User: The target is a bacterial DUF2283 domain-containing protein: MKIEYDKEADALYIQLKEVRVFDNIDIEDGVTIDVDEKGHIIGIEILDATKKLSRESLSNIIIENLPIEKVETVTI

The starting design is an antibody Fv: VH: QVQLVQSGAEVKKPGASVKVSCKASGYTFTDYFINWVRQAPGQGLEWMGDILTNDDSTQYDKKFQGRVTMTRDTSISTAYMELSRLRSDDTAVYYCARTSVRFGGTSGMDVWGQGTTVTVSS VL: DIQMTQSPSFLSASVGDRVTITCRASQGISKRLAWYQQKPEKAPKRLIYAASNLQSGVPSRFSGSGSGTEFTLTISSLQPEDFATYYCQQNKGSYATFGQGTKLEIK

In silico complex, binder last:
Amino acid sequence: MKIEYDKEADALYIQLKEVRVFDNIDIEDGVTIDVDEKGHIIGIEILDATKKLSRESLSNIIIENLPIEKVETVTI
Amino acid sequence: QVQLVQSGAEVKKPGASVKVSCKASGYTFTDYFINWVRQAPGQGLEWMGDILTNDDSTQYDKKFQGRVTMTRDTSISTAYMELSRLRSDDTAVYYCARTSVRFGGTSGMDVWGQGTTVTVSS
Amino acid sequence: DIQMTQSPSFLSASVGDRVTITCRASQGISKRLAWYQQKPEKAPKRLIYAASNLQSGVPSRFSGSGSGTEFTLTISSLQPEDFATYYCQQNKGSYATFGQGTKLEIK
Repeated sequence: MKIEYDKEADALYIQLKEVRVFDNIDIEDGVTIDVDEKGHIIGIEILDATKKLSRESLSNIIIENLPIEKVETVTI
Repeated sequence: QVQLVQSGAEVKKPGASVKVSCKASGYTFTDYFINWVRQAPGQGLEWMGDILTNDDSTQYDKKFQGRVTMTRDTSISTAYMELSRLRSDDTAVYYCARTSVRFGGTSGMDVWGQGTTVTVSS
Repeated sequence: DIQMTQSPSFLSASVGDRVTITCRASQGISKRLAWYQQKPEKAPKRLIYAASNLQSGVPSRFSGSGSGTEFTLTISSLQPEDFATYYCQQNKGSYATFGQGTKLEIK
């Protein structure tokens, strides 16, 4: 899972799967779900992310009870 | 500096094939799709298809399905478009253009090649 | 397939005018629309992505708006260098479609 932020556009993208976008679904203004050919979610786009989510929410991501034995921290 | 540089102009007879190259520099080639877009004289832009350069997967507009092949060579950061069974109405300028894989690949084409003129005449 | 229809196809305007070009999609495309400028014998140049986000280096007199099926490109004060053909392009999913273009001429 990859989370990307575009500072200039204030857009957040959560990539759940590395596949081509087949179609998309607008959930609300500025929030779009990308789907594959079978309708499975592969990505989530949030526009105006600092307004919609706040800066604090974007700076604090907590992942609890991951179903993996090792956690790798990647600084970007 | 980011750029896409295409191969030179081509003159072909009907029934032949043409292969246009698009060499990328100044960025990570595998972070982008390469699109191919053509423009007939005096006409608008026509999307032909794209290739995802990191895994070689392709997508063609149905108008060109069966006649177009898009490939790439990551070792030299170069994409190729081959169009077969050429007709006189394939005369056009052919552009390559990149699209970032970020944001599901939905941002459009930010950098374009200079174009390659392909002329198909008897 | 998603069809993109621009209007007008041809526009003549004076330096300093406010110019609006519209683009209609045959189905909803959310905000996944780009605008391009093409000058004679040159490759297109992206002006706007995601309907309203101005490409770095593009003058602030250019702006875009819309979502769903109706989109506009606005030039707030036309300059001589804005003589060109303008294209919209949808990129909702697995393929791209261009509008037919709008040729802008300076009076």

How does it sit on the target?

Reply: The structures and binding effects described here are plausible, but they are computed, not measured. Numbering runs sequentially along each chain.

VH F33, D50 and S57 gather around target R20. In CDR-H3, VH R102 pairs with target E4, while VH F103 lies against target Y5, D6, A11 and Y13. VL R32 forms salt bridges with target D34 and E45, and VL K92 with target D23.

User: What does the first trial, VH S57D with VL K31R, do?

Reply: Predicted affinity increases, making this the running best. In CDR-H2, VH D57 keeps the backbone hydrogen bond to target R20 and adds a salt bridge, though VH F33 loses touch with that arginine. In CDR-L1, VL R31 still rests on target L47 and now pairs with D48. Either new charge pair could explain the gain.

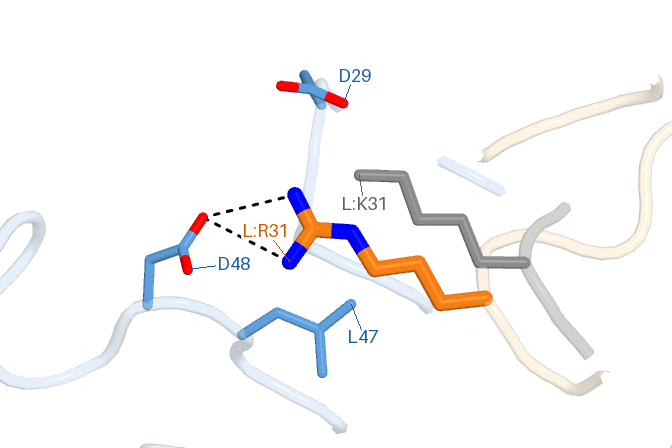
VL K31R beside target D29, L47 and D48, with the old side chain gray, the new one orange and target residues blue. Here and below, any dashes link polar atoms that lie close in one sampled model; the text follows the consensus of the predictions, so the two can differ.

User: What about VL R31N?

Reply: Predicted affinity decreases. Asparagine is short and neutral, so it cannot keep the salt bridge to target D48, but there is no reliable structure to confirm that explanation.

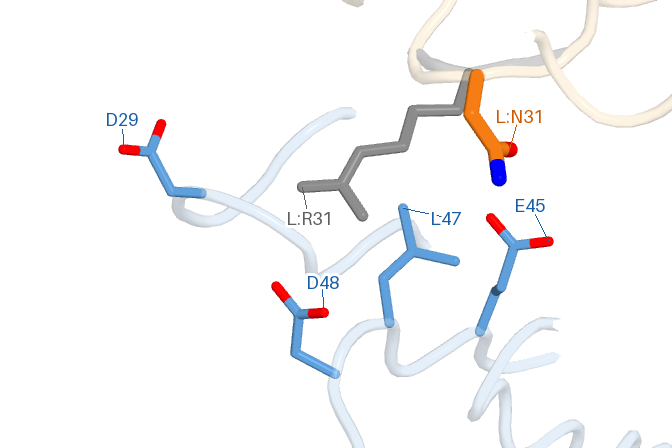
VL R31N with target D29, E45, L47 and D48.

User: And VH F33L, in CDR-H1?

Reply: Predicted affinity is about the same, so phenylalanine stays. Neither side chain holds a steady target contact here. Elsewhere, VL R32 trades target D34 for D26 and T32.

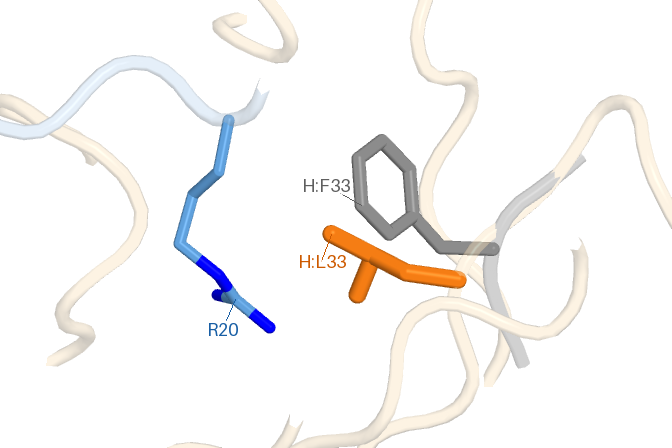
VH F33L with target R20.

User: How does VL K92L fare in CDR-L3?

Reply: It leaves predicted affinity essentially level and is not kept. Leucine still touches target N24 but gives up the salt bridge to D23, while VH F33 regains target R20. That bridge appears dispensable.

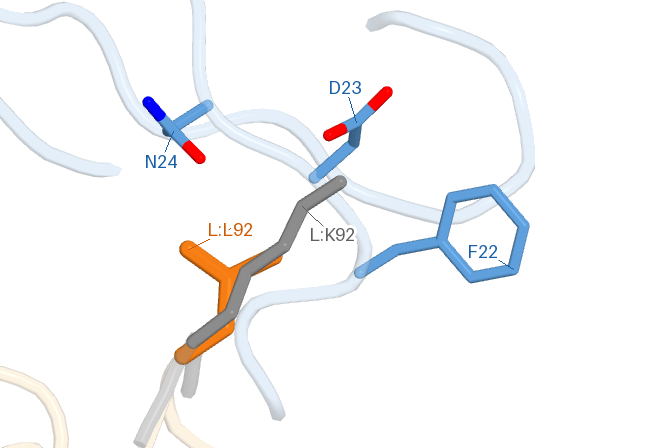
VL K92L with target F22, D23 and N24.

User: What happens with VH S100N, in CDR-H3?

Reply: Predicted affinity increases, and the change is carried forward. Serine has no stable contact, whereas the longer asparagine hydrogen-bonds to target E4. VH D31 also pairs with target K2, and VH R102 settles against target K2 and Y13. These gains seem to outweigh VL R32 losing its bridges to target D34 and E45, and VH F103 leaving target Y5.

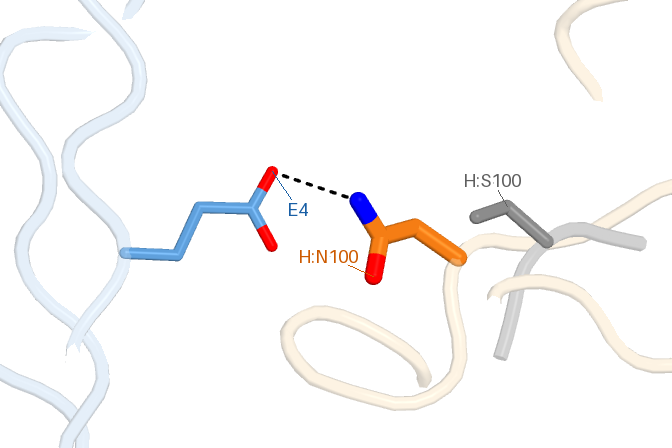
VH S100N with target E4.

User: And VH T58D together with VH R102Y?

Reply: The pair decreases predicted affinity. VH position 58 only grazes target R20 either way. VH Y102 hydrogen-bonds to target K2 but lacks arginine's salt bridge to E4, hydrogen bond to Q15 and contact with Y13. VH N100 also lets go of target E4. The tyrosine is the likelier cause, though this trial does not isolate it.

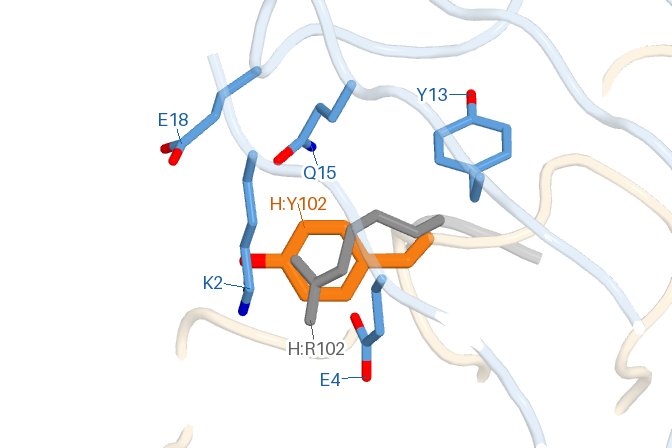
VH R102Y with target K2, E4, Y13, Q15 and E18.

User: What about VH T58N with VL N53L?

Reply: Predicted affinity barely moves, and neither is kept. VH N58 remains at the edge of target R20, and VL L53 in CDR-L2 rests on target A9 as asparagine does. A new contact between VH T106 and target L47 may offset lost hydrogen bonds to target E4, D6 and Q15.

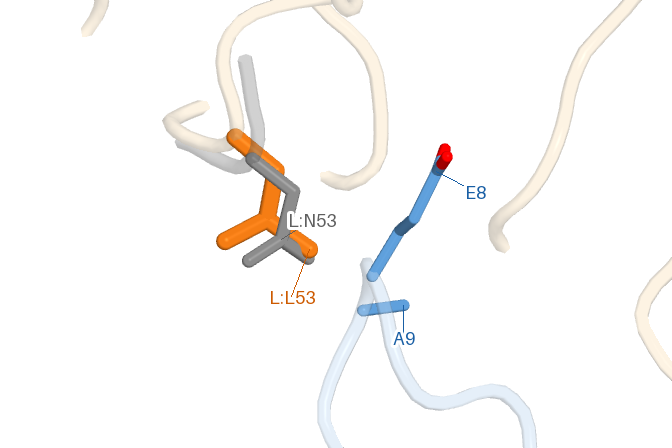
VL N53L with target E8 and A9.

User: What does VH R102L do alone?

Reply: It decreases predicted affinity. Leucine still lies against target K2, E4 and Q15 but can form neither the salt bridge nor the hydrogen bond. VH D31, Q59 and N100 lose contacts too. Nonpolar bulk seems insufficient on this polar patch.

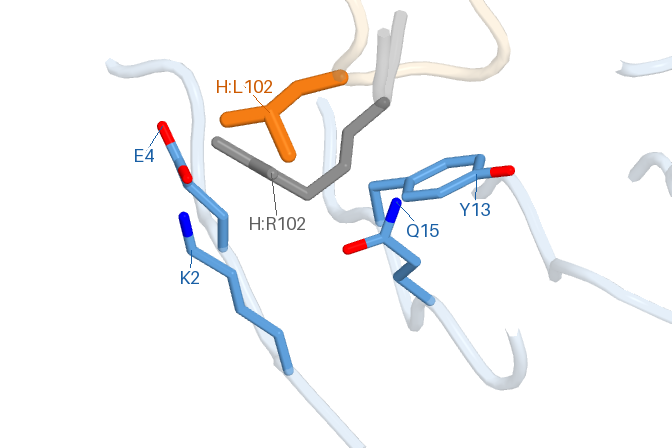
VH R102L with target K2, E4, Y13 and Q15.

User: And VL R32L, in CDR-L1?

Reply: Predicted affinity decreases sharply. In the running best, VL R32 touches target N24, forms a salt bridge with D26 and hydrogen-bonds to T32. Leucine retains only the N24 contact, suggesting that arginine's charged tip matters. Some CDR-H3 contacts with target E4 and Q15 also disappear.

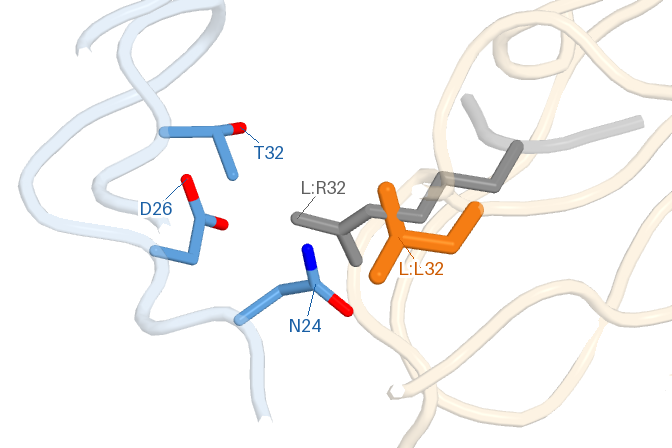
VL R32L with target N24, D26 and T32.

User: How about VL R31F plus VL R32E?

Reply: There is a large decrease in predicted affinity. The two arginines pair with target D26, D29 and D48, so removing both and adding a negative charge plausibly repels this acidic surface. The modelled placement is too uncertain to show that.

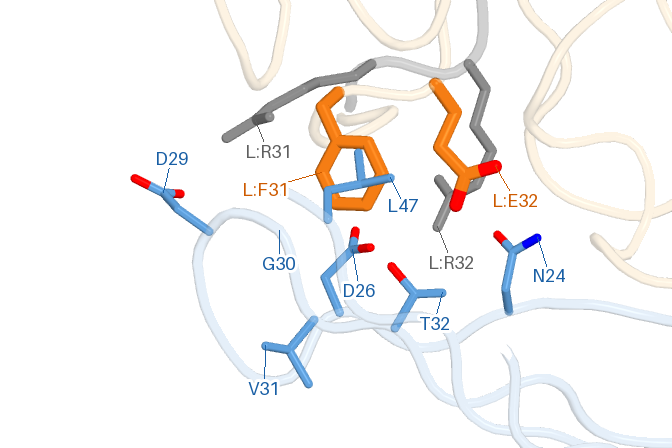
VL R31F and R32E with target N24, D26, D29, G30, V31, T32 and L47.

User: And VL R32N?

Reply: Again predicted affinity decreases steeply, with no dependable structure. Taken with the leucine result, this suggests that the position needs arginine's reach and charge, and that polarity alone will not do.

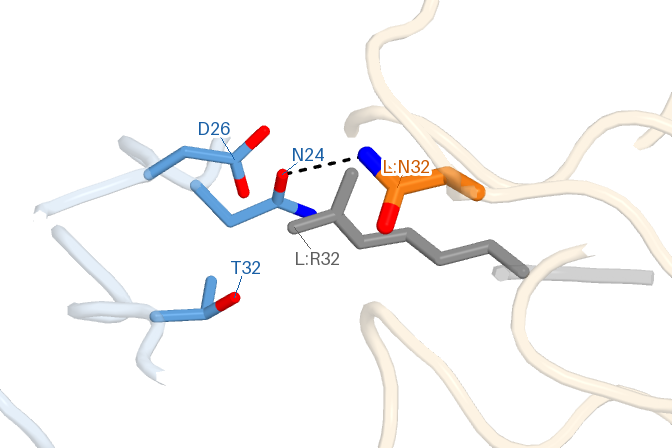
VL R32N with target N24, D26 and T32.

User: What comes of VH F103T?

Reply: Predicted affinity decreases. The phenylalanine ring spans target E4, D6, A11, L12 and Y13, whereas threonine makes no lasting contact, probably because it is too small. Neighbouring VH N100 and R102 lose hydrogen bonds as well.

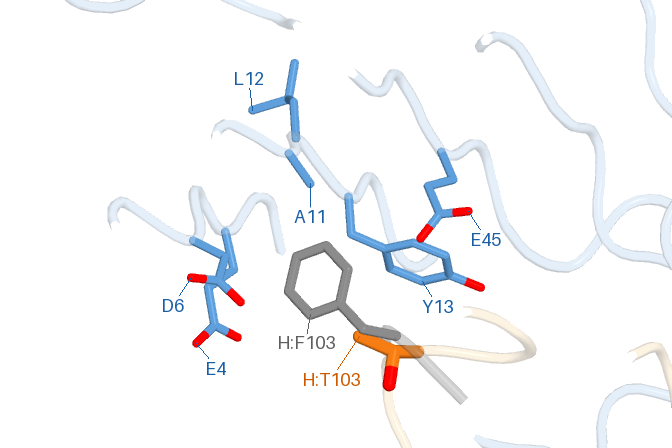
VH F103T with target E4, D6, A11, L12, Y13 and E45.

User: What about VH R102K?

Reply: This change also decreases predicted affinity. Lysine preserves the packing and the salt bridge to target E4, but not the hydrogen bond to Q15. VH D31, VH N100 and VL Y49 lose polar contacts too. Charge alone seems insufficient, and arginine's broad guanidinium group may support the surrounding network.

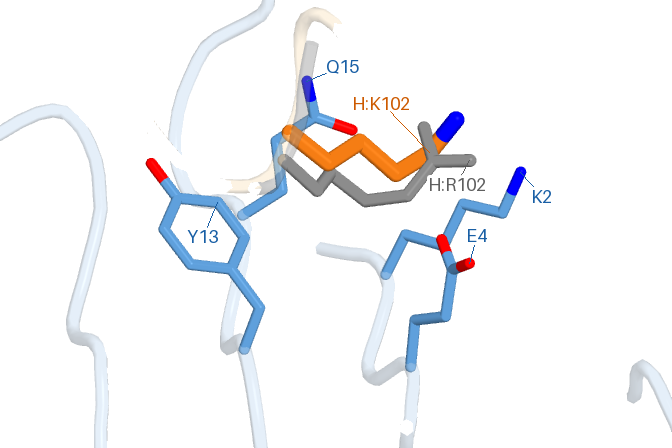
VH R102K with target K2, E4, Y13 and Q15.

User: And VL N53T?

Reply: Predicted affinity increases, giving a new running best. Threonine keeps the contact with target A9 and adds E8, while VL S56 gains a backbone hydrogen bond to that glutamate. A compact, branched side chain may fit this target loop better than asparagine or leucine, although leucine appears only alongside another change.

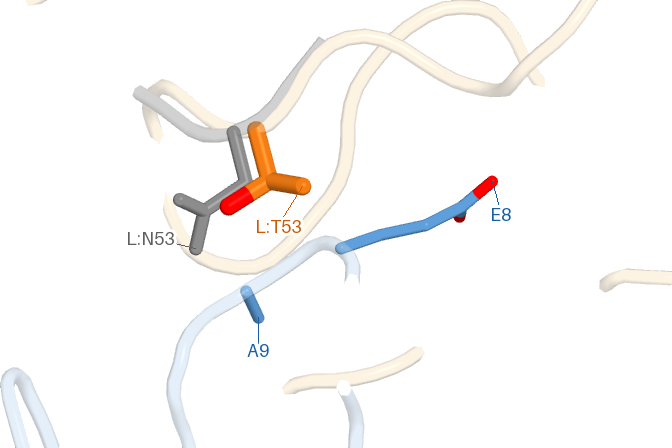
VL N53T with target E8 and A9.

User: How does VH F103G fare?

Reply: Predicted affinity decreases, so phenylalanine stays. Glycine makes a backbone hydrogen bond to target Y13 but forfeits all the ring's packing, and VH N100 and R102 again lose hydrogen bonds. As with threonine, missing bulk is the likely cost.

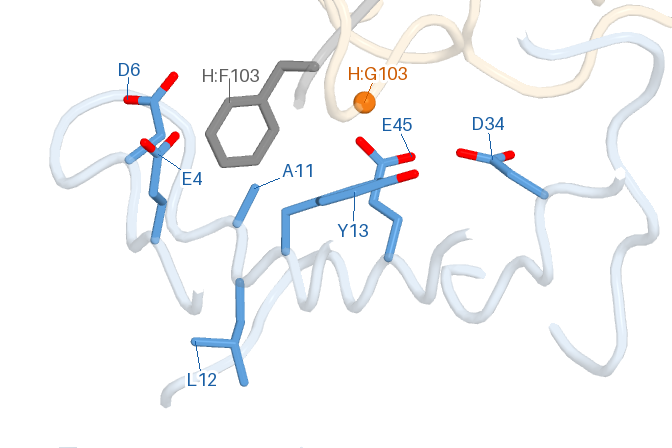
VH F103G with target E4, D6, A11, L12, Y13, D34 and E45.

User: What does VL N91R do in CDR-L3?

Reply: It increases predicted affinity and is kept. Asparagine only brushes target N24, while arginine sits near target R20, a normally unfavorable meeting of like charges. VL R32 gains a hydrogen bond to target N24, and VL S94 loses one to the backbone of target V21. These contacts do not clearly explain the gain.

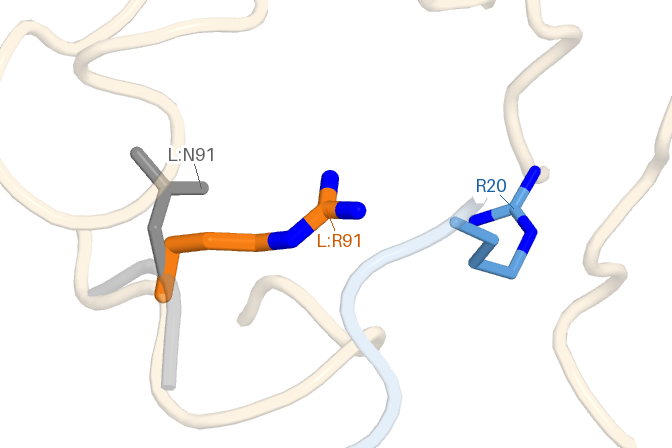
VL N91R with target R20.

User: Which design is best overall?

Reply: The one carrying VH S57D and S100N with VL K31R, N53T and N91R. Its predicted affinity is far above the starting design's, and its interface is modelled with confidence.

Its sequence is: VH: QVQLVQSGAEVKKPGASVKVSCKASGYTFTDYFINWVRQAPGQGLEWMGDILTNDDDTQYDKKFQGRVTMTRDTSISTAYMELSRLRSDDTAVYYCARTNVRFGGTSGMDVWGQGTTVTVSS VL: DIQMTQSPSFLSASVGDRVTITCRASQGISRRLAWYQQKPEKAPKRLIYAASTLQSGVPSRFSGSGSGTEFTLTISSLQPEDFATYYCQQRKGSYATFGQGTKLEIK

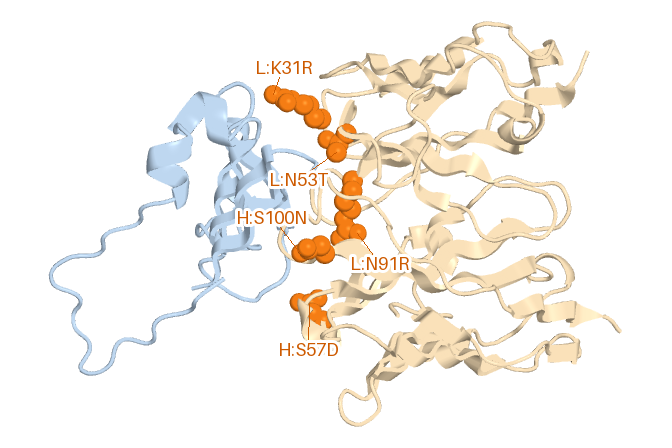
The whole final complex, with the target pale blue, the binder pale orange and side chains that differ from the start as orange spheres.

User: What does this target want from a binder?

Reply: The predictions favor arginines at VL 31 and 32, facing acidic target D26, D29 and D48. Along the target strands bearing E4, Y13 and Q15, they favor a hydrogen-bonding asparagine at VH 100, arginine at VH 102 and a broad aromatic ring at VH 103. Target R20 pairs with aspartates at VH 50 and 57, though neither contribution is isolated. Threonine at VL 53 suits the target loop at E8 and A9, and arginine at VL 91 is favored for unclear reasons.

VH 33 and VL 92 tolerate leucine. The predictions argue against shrinking VH F103, against replacing VH R102 even with lysine, and above all against a neutral or acidic residue at VL 32.